The binder covers a patch of β-strands and adjoining loops near the C-terminal end of a glutamine amidotransferase type-2 domain-containing protein from Methanocella. Tyrosine, isoleucine and proline side chains give this surface a hydrophobic middle, bordered by charged residues and exposed backbone.

Target sequence: MCELFGFSGIREAGVEDGLRSFAEHSDRNPHGWGLAYYGSGVPVIKKKAIEARKSPEYYHAIRLARSDIIITHIRHASCGKINEANCHPFYQPYLGKHWAFAHNGHVDGVARHPRTQGETDSESVFNVLLDNVGRYRHLDNGTSYNGIARGVASLFDDYEFGRQVGLNFVMSDGNAIYTFNHHTDKPMFYAYEDHGVTVSTQKLDGYEWEPMPADRLLLLKKGHICEISDKI

Starting design, an 86-residue minibinder: MSSRFEKMREKAEDIAREIEEVRRAIRSGSMSDDELIKLLYSLQRRLFRLLVQSDEIEDASDEERRAFRRFLRESLRAIREIMELI

Backbone model:
Amino acid sequence: MCELFGFSGIREAGVEDGLRSFAEHSDRNPHGWGLAYYGSGVPVIKKKAIEARKSPEYYHAIRLARSDIIITHIRHASCGKINEANCHPFYQPYLGKHWAFAHNGHVDGVARHPRTQGETDSESVFNVLLDNVGRYRHLDNGTSYNGIARGVASLFDDYEFGRQVGLNFVMSDGNAIYTFNHHTDKPMFYAYEDHGVTVSTQKLDGYEWEPMPADRLLLLKKGHICEISDKI
Amino acid sequence: MSSRFEKMREKAEDIAREIEEVRRAIRSGSMSDDELIKLLYSLQRRLFRLLVQSDEIEDASDEERRAFRRFLRESLRAIREIMELI
């Protein structure tokens, strides 16, 4: 079971203390880490297939990560390959934007999407969501919120999910964060602080955590939650 | 006495009045941006709790639930608009 972290800032900020705590609470997730942070709509993505809290590269990366959009994932590989390519976040340029996506869960039977570089179901899920961003962009103005919500609905219509966690994700185009959780055992939480809103699968020290509403797409932009969908 | 749904509506109406107090505070300059942001976060958190609880209302019709959710979403939109001003 992996760990997810997302930060939307009112302005560019660092979240080093939070990301130290994130790694220290991830002792059961020794198989890799990944970090994306945006500057001028383009993410810097750093990842290594080693335990985060034993990785000097992780602690160096979280010091450098200053942004209004930061996404972090810490991996537990139960049966898959331990390599950098299977670390989240995944990256995809699409419709003039630079997308990053991190996911916990399993989606049974999803076909390998033509845009994937690897073979994980998570990368195919990401690209299904992007297809819907494109298909339904006429419903959106300035964000991709409705397209992503339609993509989540189509995943529920077409596929089966893992029993404990199926579709927990944090996704961004550099303008906003889109986040969703669908689970039985592994909730996500949100909290806000002086300069933004954070979502996490771990209740990190120093935050006032609230349960993230399940089965609802949230849009995070400029340090606040802008939209929350109906239950999908 | 009061149904659960009636109590939830009352809370939502209180939040709407508090949003109007925030608008007045902005016009008068009586609160700092930091004070305003903290208050707006608190109001948003309360609205999210009501929205989630609305899934479990048994003493309201489908039409009443939809109207209530629309009211909550209008309040969330107002908060978003205020946050974009400051």

The binder's second helix lay across target Y190, Y192 and P213, while its third followed the target from H224 to D230. Every structure and binding outcome here was computed rather than measured. Each variant was made by editing the baseline, the best binder up to that point, and was compared with it.

## Variant 1: Y41D

Y41D replaced a helix 2 tyrosine that rested against target Y192 and hydrogen-bonded to the backbone of G223. The result was a large predicted loss, and the edit was dropped. The model could not place the binder reliably, probably because a short, charged aspartate supplies neither the ring's surface nor its reach.

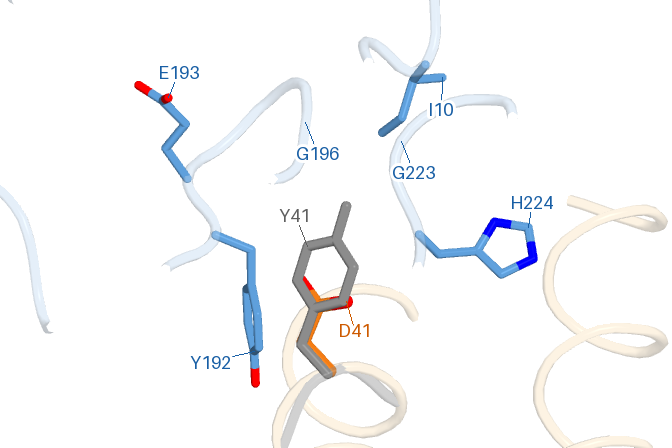
Y41D laid onto the baseline pose near target Y192 and G223, with the old side chain gray, the new one orange and target residues blue. Only one of the repeated predictions is pictured each time, with dashes for its possible hydrogen bonds; the text follows the consensus of the predictions, so the two can differ.

## Variant 2: Q44R and F48W

In helix 2, Q44R changed a glutamine hydrogen-bonded to the backbone of target I225, and F48W changed a ring nestled among target Y190, I225 and I228. The modelled interaction became much weaker, so neither edit was kept. No dependable pose emerged. The larger side chains may have crowded the interface, though their effects cannot be separated.

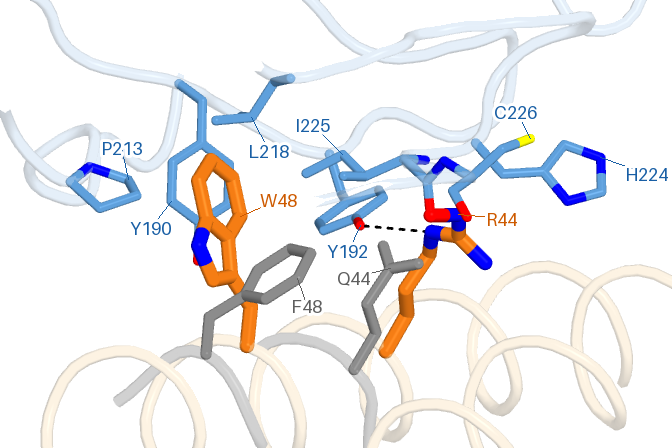
Q44R and F48W beside target Y190, Y192, P213 and I225.

## Variant 3: R73V

R73V removed a helix 3 arginine that hydrogen-bonded to the target backbone at I228 and S229 and formed a salt bridge with D230, but also lay near the positively charged target R216. By the model, this variant was less likely to bind, and the baseline stood. Valine only grazed I228, and binder R45 lost its packing against target E210. Giving up the polar contacts probably outweighed any relief from charge repulsion.

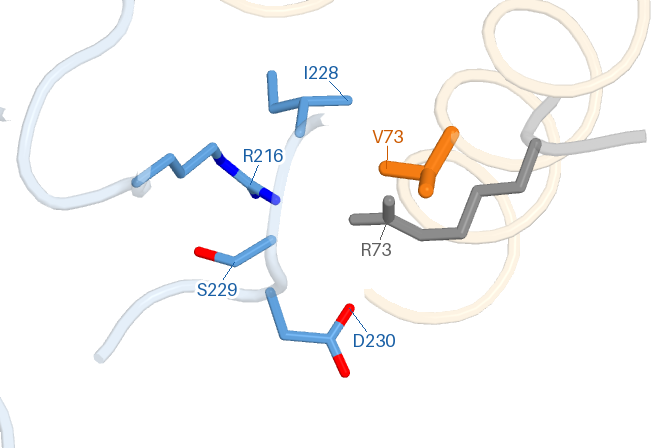
R73V with target R216, I228, S229 and D230.

## Variant 4: D55Q

D55Q neutralized the helix 2 aspartate that formed a salt bridge with target R216. A large predicted loss ruled the edit out. The binder had no reliable placement, which suggests that a neutral amide could not stand in for the negative charge.

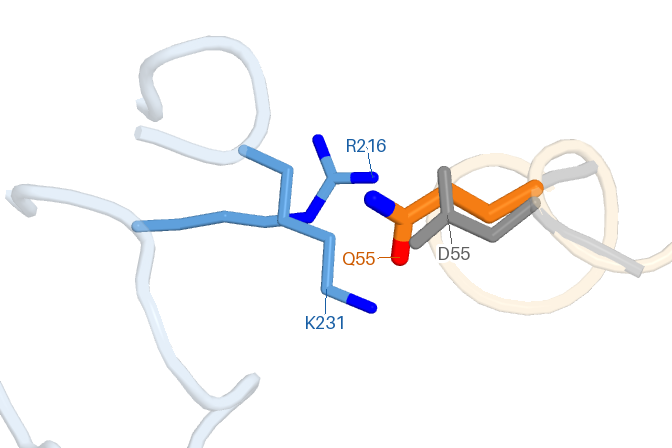
D55Q laid onto the baseline pose, near target R216 and K231.

## Variant 5: D55G

D55G removed the same side chain, the partner of target R216, altogether. The modelled interaction was far weaker, and aspartate stayed. Again the pose was uncertain. Glycine can destabilize a helix, but the missing charge is the simpler explanation for both edits at this position.

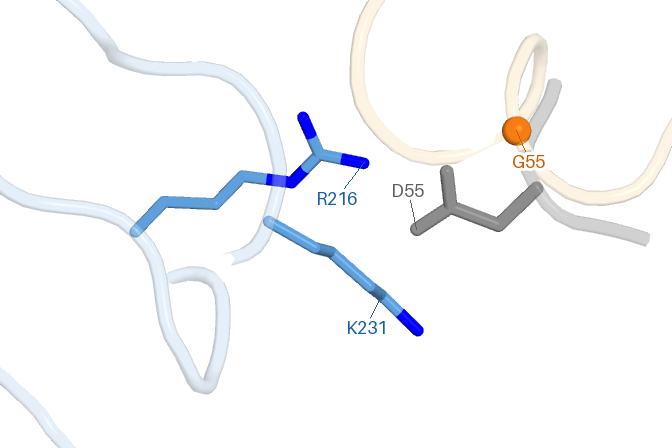
D55G beside target R216 and K231.

## Variant 6: M83Y

Near the end of helix 3, M83Y replaced a methionine lying against target H224. Predicted binding was essentially unchanged, and the edit was not adopted. Tyrosine leaned on the same histidine, so this peripheral site seemed to accept either a flexible chain or a ring.

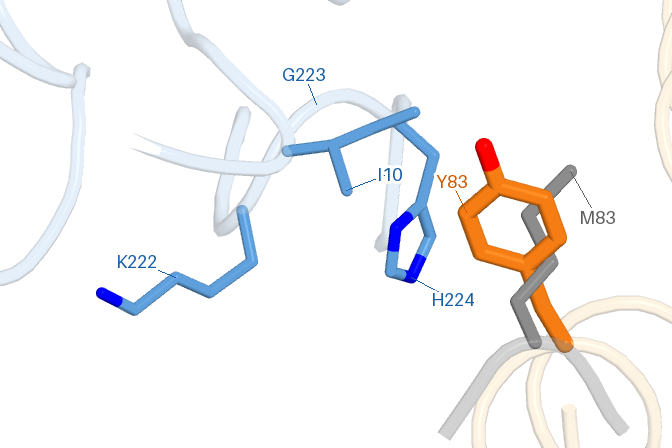
M83Y near target G223 and H224.

## Variant 7: Y41E and Q44H

Y41E replaced the tyrosine touching target Y192 and G223, while Q44H replaced the glutamine bonded to the backbone of target I225. The pair made the design much less likely to bind, by the model, and was discarded. There was no trustworthy pose to inspect. An acid at binder position 41 may again have been costly, but histidine's share is unknown.

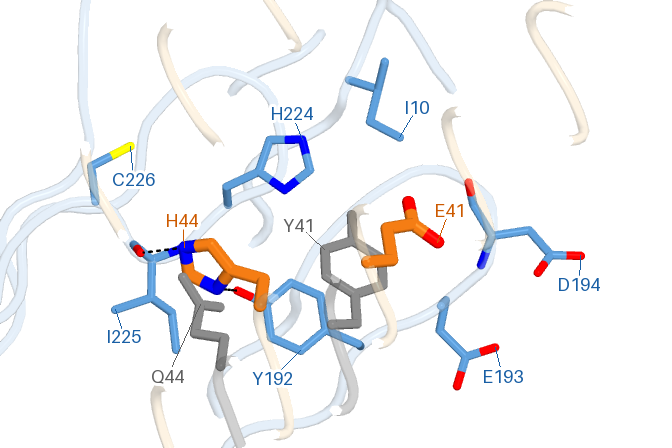
Y41E and Q44H with target Y192, H224 and I225.

## Variant 8: Q44I

Q44I exchanged the amide that bonded to the backbone of target I225 for a branched hydrocarbon. This brought a predicted loss, leaving the baseline in place. Isoleucine settled against target Y192, but its side chain cannot form hydrogen bonds, and the nonpolar contact apparently did not compensate.

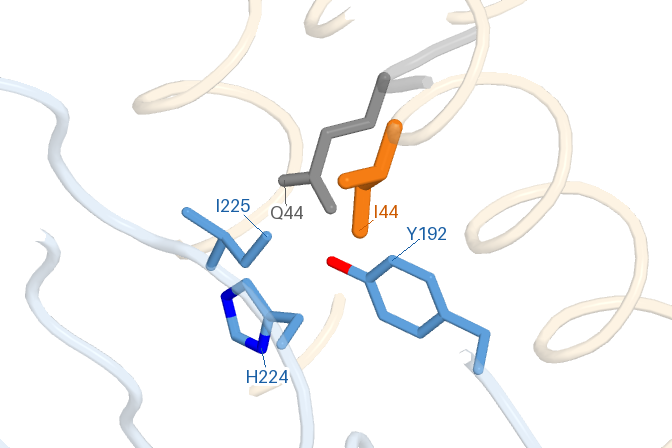
Q44I beside target Y192, H224 and I225.

## Variant 9: R73Q

R73Q put a neutral, polar residue in place of the arginine that reached target I228, S229 and D230 from beside target R216. The modelled interaction became much stronger, and this variant became the baseline. Glutamine kept the hydrogen bond to the I228 backbone. Binder L51 gained packing and a backbone hydrogen bond with R216, and binder F48 reached target P213, although binder Y41 lost its bond to target G223. Glutamine probably relieved the repulsion while preserving a polar contact that valine could not make.

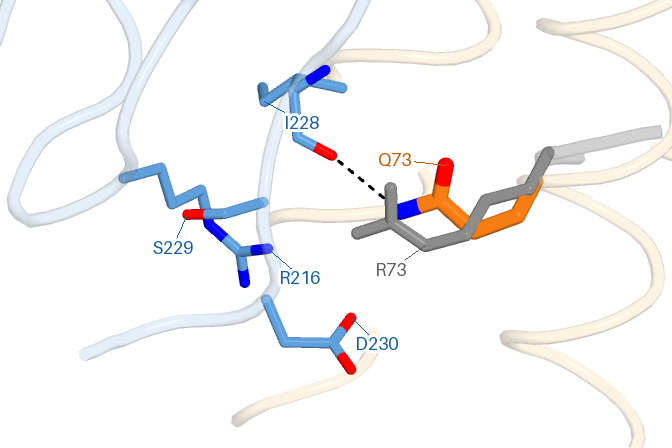
R73Q among target R216, I228, S229 and D230.

## Variant 10: R69Y

One turn earlier in helix 3, R69Y replaced an arginine that only brushed target D230. A predicted gain followed, and the edit joined R73Q in the baseline. Tyrosine lay along target I228, S229 and D230, hydrogen-bonding to the backbone of I228 and D230. Its broad ring and polar tip likely suited this exposed stretch. Elsewhere, binder I37 and Y41 renewed contacts with target I10 and G223, respectively, while binder R45 lost its salt bridge to target E210 and binder L51 its hydrogen bond to target R216.

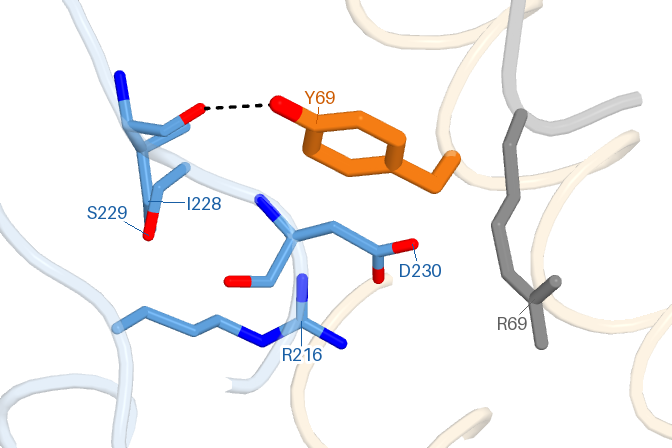
R69Y alongside target I228, S229 and D230.

## Variant 11: V52I

V52I slightly enlarged a helix 2 residue in contact with target P213. The modelled interaction held level, so valine remained. Isoleucine touched target P211 as well as P213, but the added contact seemed to count for little.

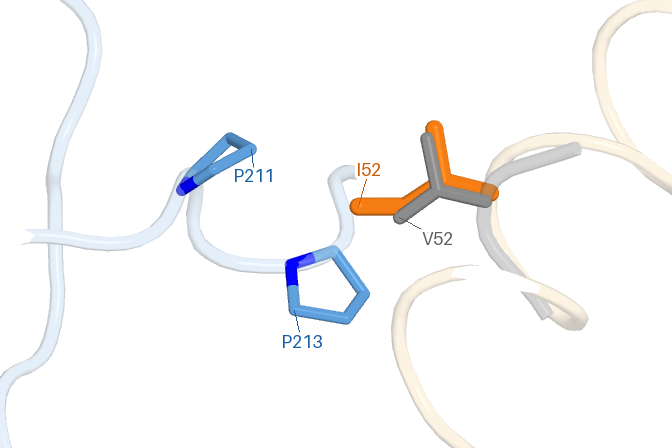
V52I next to target P211 and P213.

## Variant 12: F48V and M83F

F48V shrank the residue sitting among target Y190, P213, I225 and I228, and M83F replaced the methionine against target H224. Together they made the design more likely to bind, by the model, and both entered the baseline. Valine retained the Y190 and P213 contacts, and phenylalanine the H224 contact. Binder Y41 gained a hydrogen bond to the backbone of target G196, binder R45 shifted from target Y190 to Y192, and binder Q73 lost its bond to target I228. A smaller residue may have let helix 2 settle differently, but neither edit was tested alone.

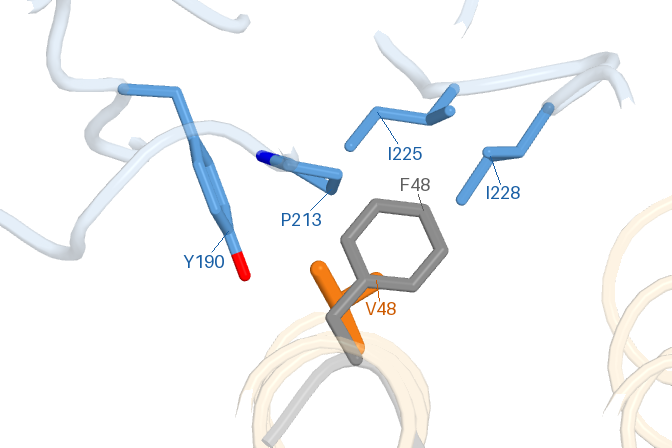
F48V with target Y190, P213, I225 and I228.

## Variant 13: L51Q and R80F

L51Q changed a helix 2 leucine lying against target R216 and I228. R80F removed a helix 3 arginine that touched target C226, hydrogen-bonded to its backbone and formed a salt bridge with E227. The predicted loss was large, and both edits were left behind. Glutamine kept leucine's neighbours, while phenylalanine rested on target K221, H224 and C226 without arginine's polar bonds. Binder Q73 gained hydrogen bonds to target C226 and E227, but binder Y41 and Y69 lost theirs to target G196 and I228, respectively. The cost could have come from the missing arginine, from added polarity beside I228, or from both.

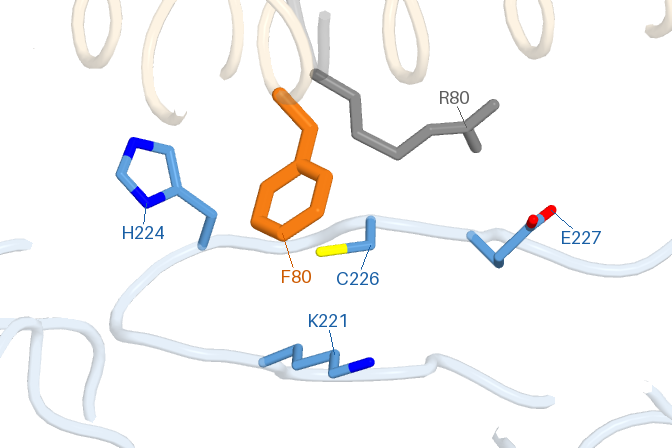
R80F near target K221, H224, C226 and E227.

## Variant 14: L51Y

L51Y placed an aromatic ring where leucine met target R216 and I228. By the model, the variant was about as likely to bind as the baseline, which was retained. Tyrosine kept those contacts, binder D55 gained a salt bridge to target K231, and binder Q73 recovered its bond to the I228 backbone. The contacts do not explain why these additions brought no benefit.

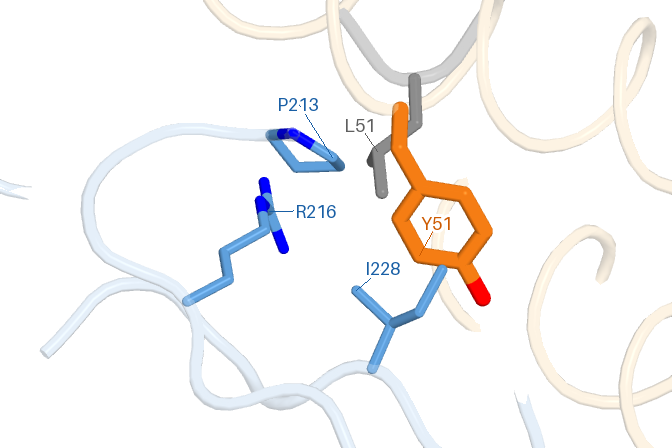
L51Y beside target P213, R216 and I228.

## Variant 15: Y41I

Y41I replaced the tyrosine that by now touched target Y192, G196 and G223 and hydrogen-bonded to the backbone of both glycines. The modelled interaction weakened, and tyrosine stayed. Isoleucine contacted only Y192, and binder I37 lost touch with target I10. Hydrophobic bulk alone apparently could not replace tyrosine's reach and hydroxyl group.

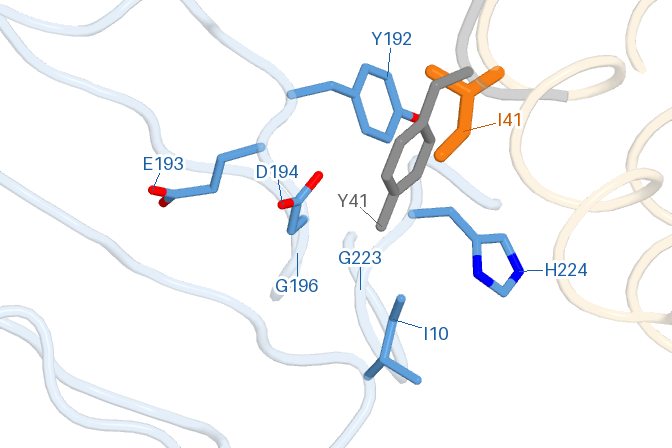
Y41I with target I10, Y192, G196 and G223.

## Variant 16: R77Y

R77Y changed a helix 3 arginine that had no consistent contact with the target. There was no clear predicted gain or loss, and the edit was not carried forward. Tyrosine lay against target E227 and hydrogen-bonded to it, perhaps adding little because an exposed glutamate already bonds well to water.

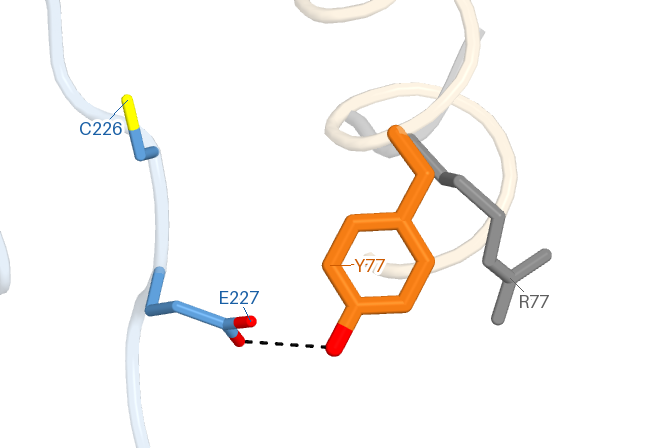
R77Y near target C226 and E227.

## The resulting design

The best design was variant 12, carrying F48V, R69Y, R73Q and M83F. It had a confidently modelled interface and showed a large predicted gain over the start.

Final sequence: MSSRFEKMREKAEDIAREIEEVRRAIRSGSMSDDELIKLLYSLQRRLVRLLVQSDEIEDASDEERRAFYRFLQESLRAIREIFELI

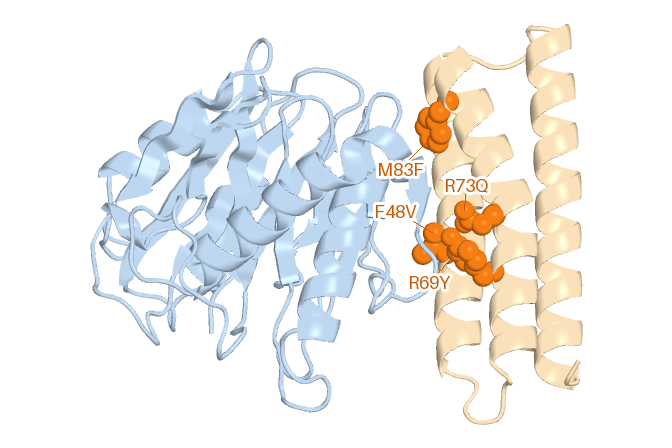
The final complex, with the target pale blue, the binder pale orange and the side chains that differ from the start as orange spheres.

On binder helix 2, the predictions favor side chains that combine packing with hydrogen bonds to the target's backbone: tyrosine at 41 for target Y192, G196 and G223, and glutamine at 44 for target Y192 and I225. They also favor aspartate at 55, opposite target R216. In between, binder positions 48, 51 and 52 suit hydrophobic residues covering target Y190, P213 and I228. Valine served at 48 when paired with F83, while 51 tolerated tyrosine and 52 isoleucine. Binder R45 and R49 formed salt bridges with target E210 in the final model, but were never edited.

On helix 3, the predictions favor tyrosine at 69 along target I228 to D230, and a neutral, polar glutamine at 73, although it made no steady contact in the final model. Position 83 accepted methionine or an aromatic ring against target H224. Arginine at 80, facing target C226 and E227, is the cautious choice, since it was only replaced alongside another edit.

The predictions argue against an acid or isoleucine at binder position 41, isoleucine at 44, an uncharged residue at 55, arginine or valine at 73, enlarging 44 and 48 together, and combining L51Q with R80F.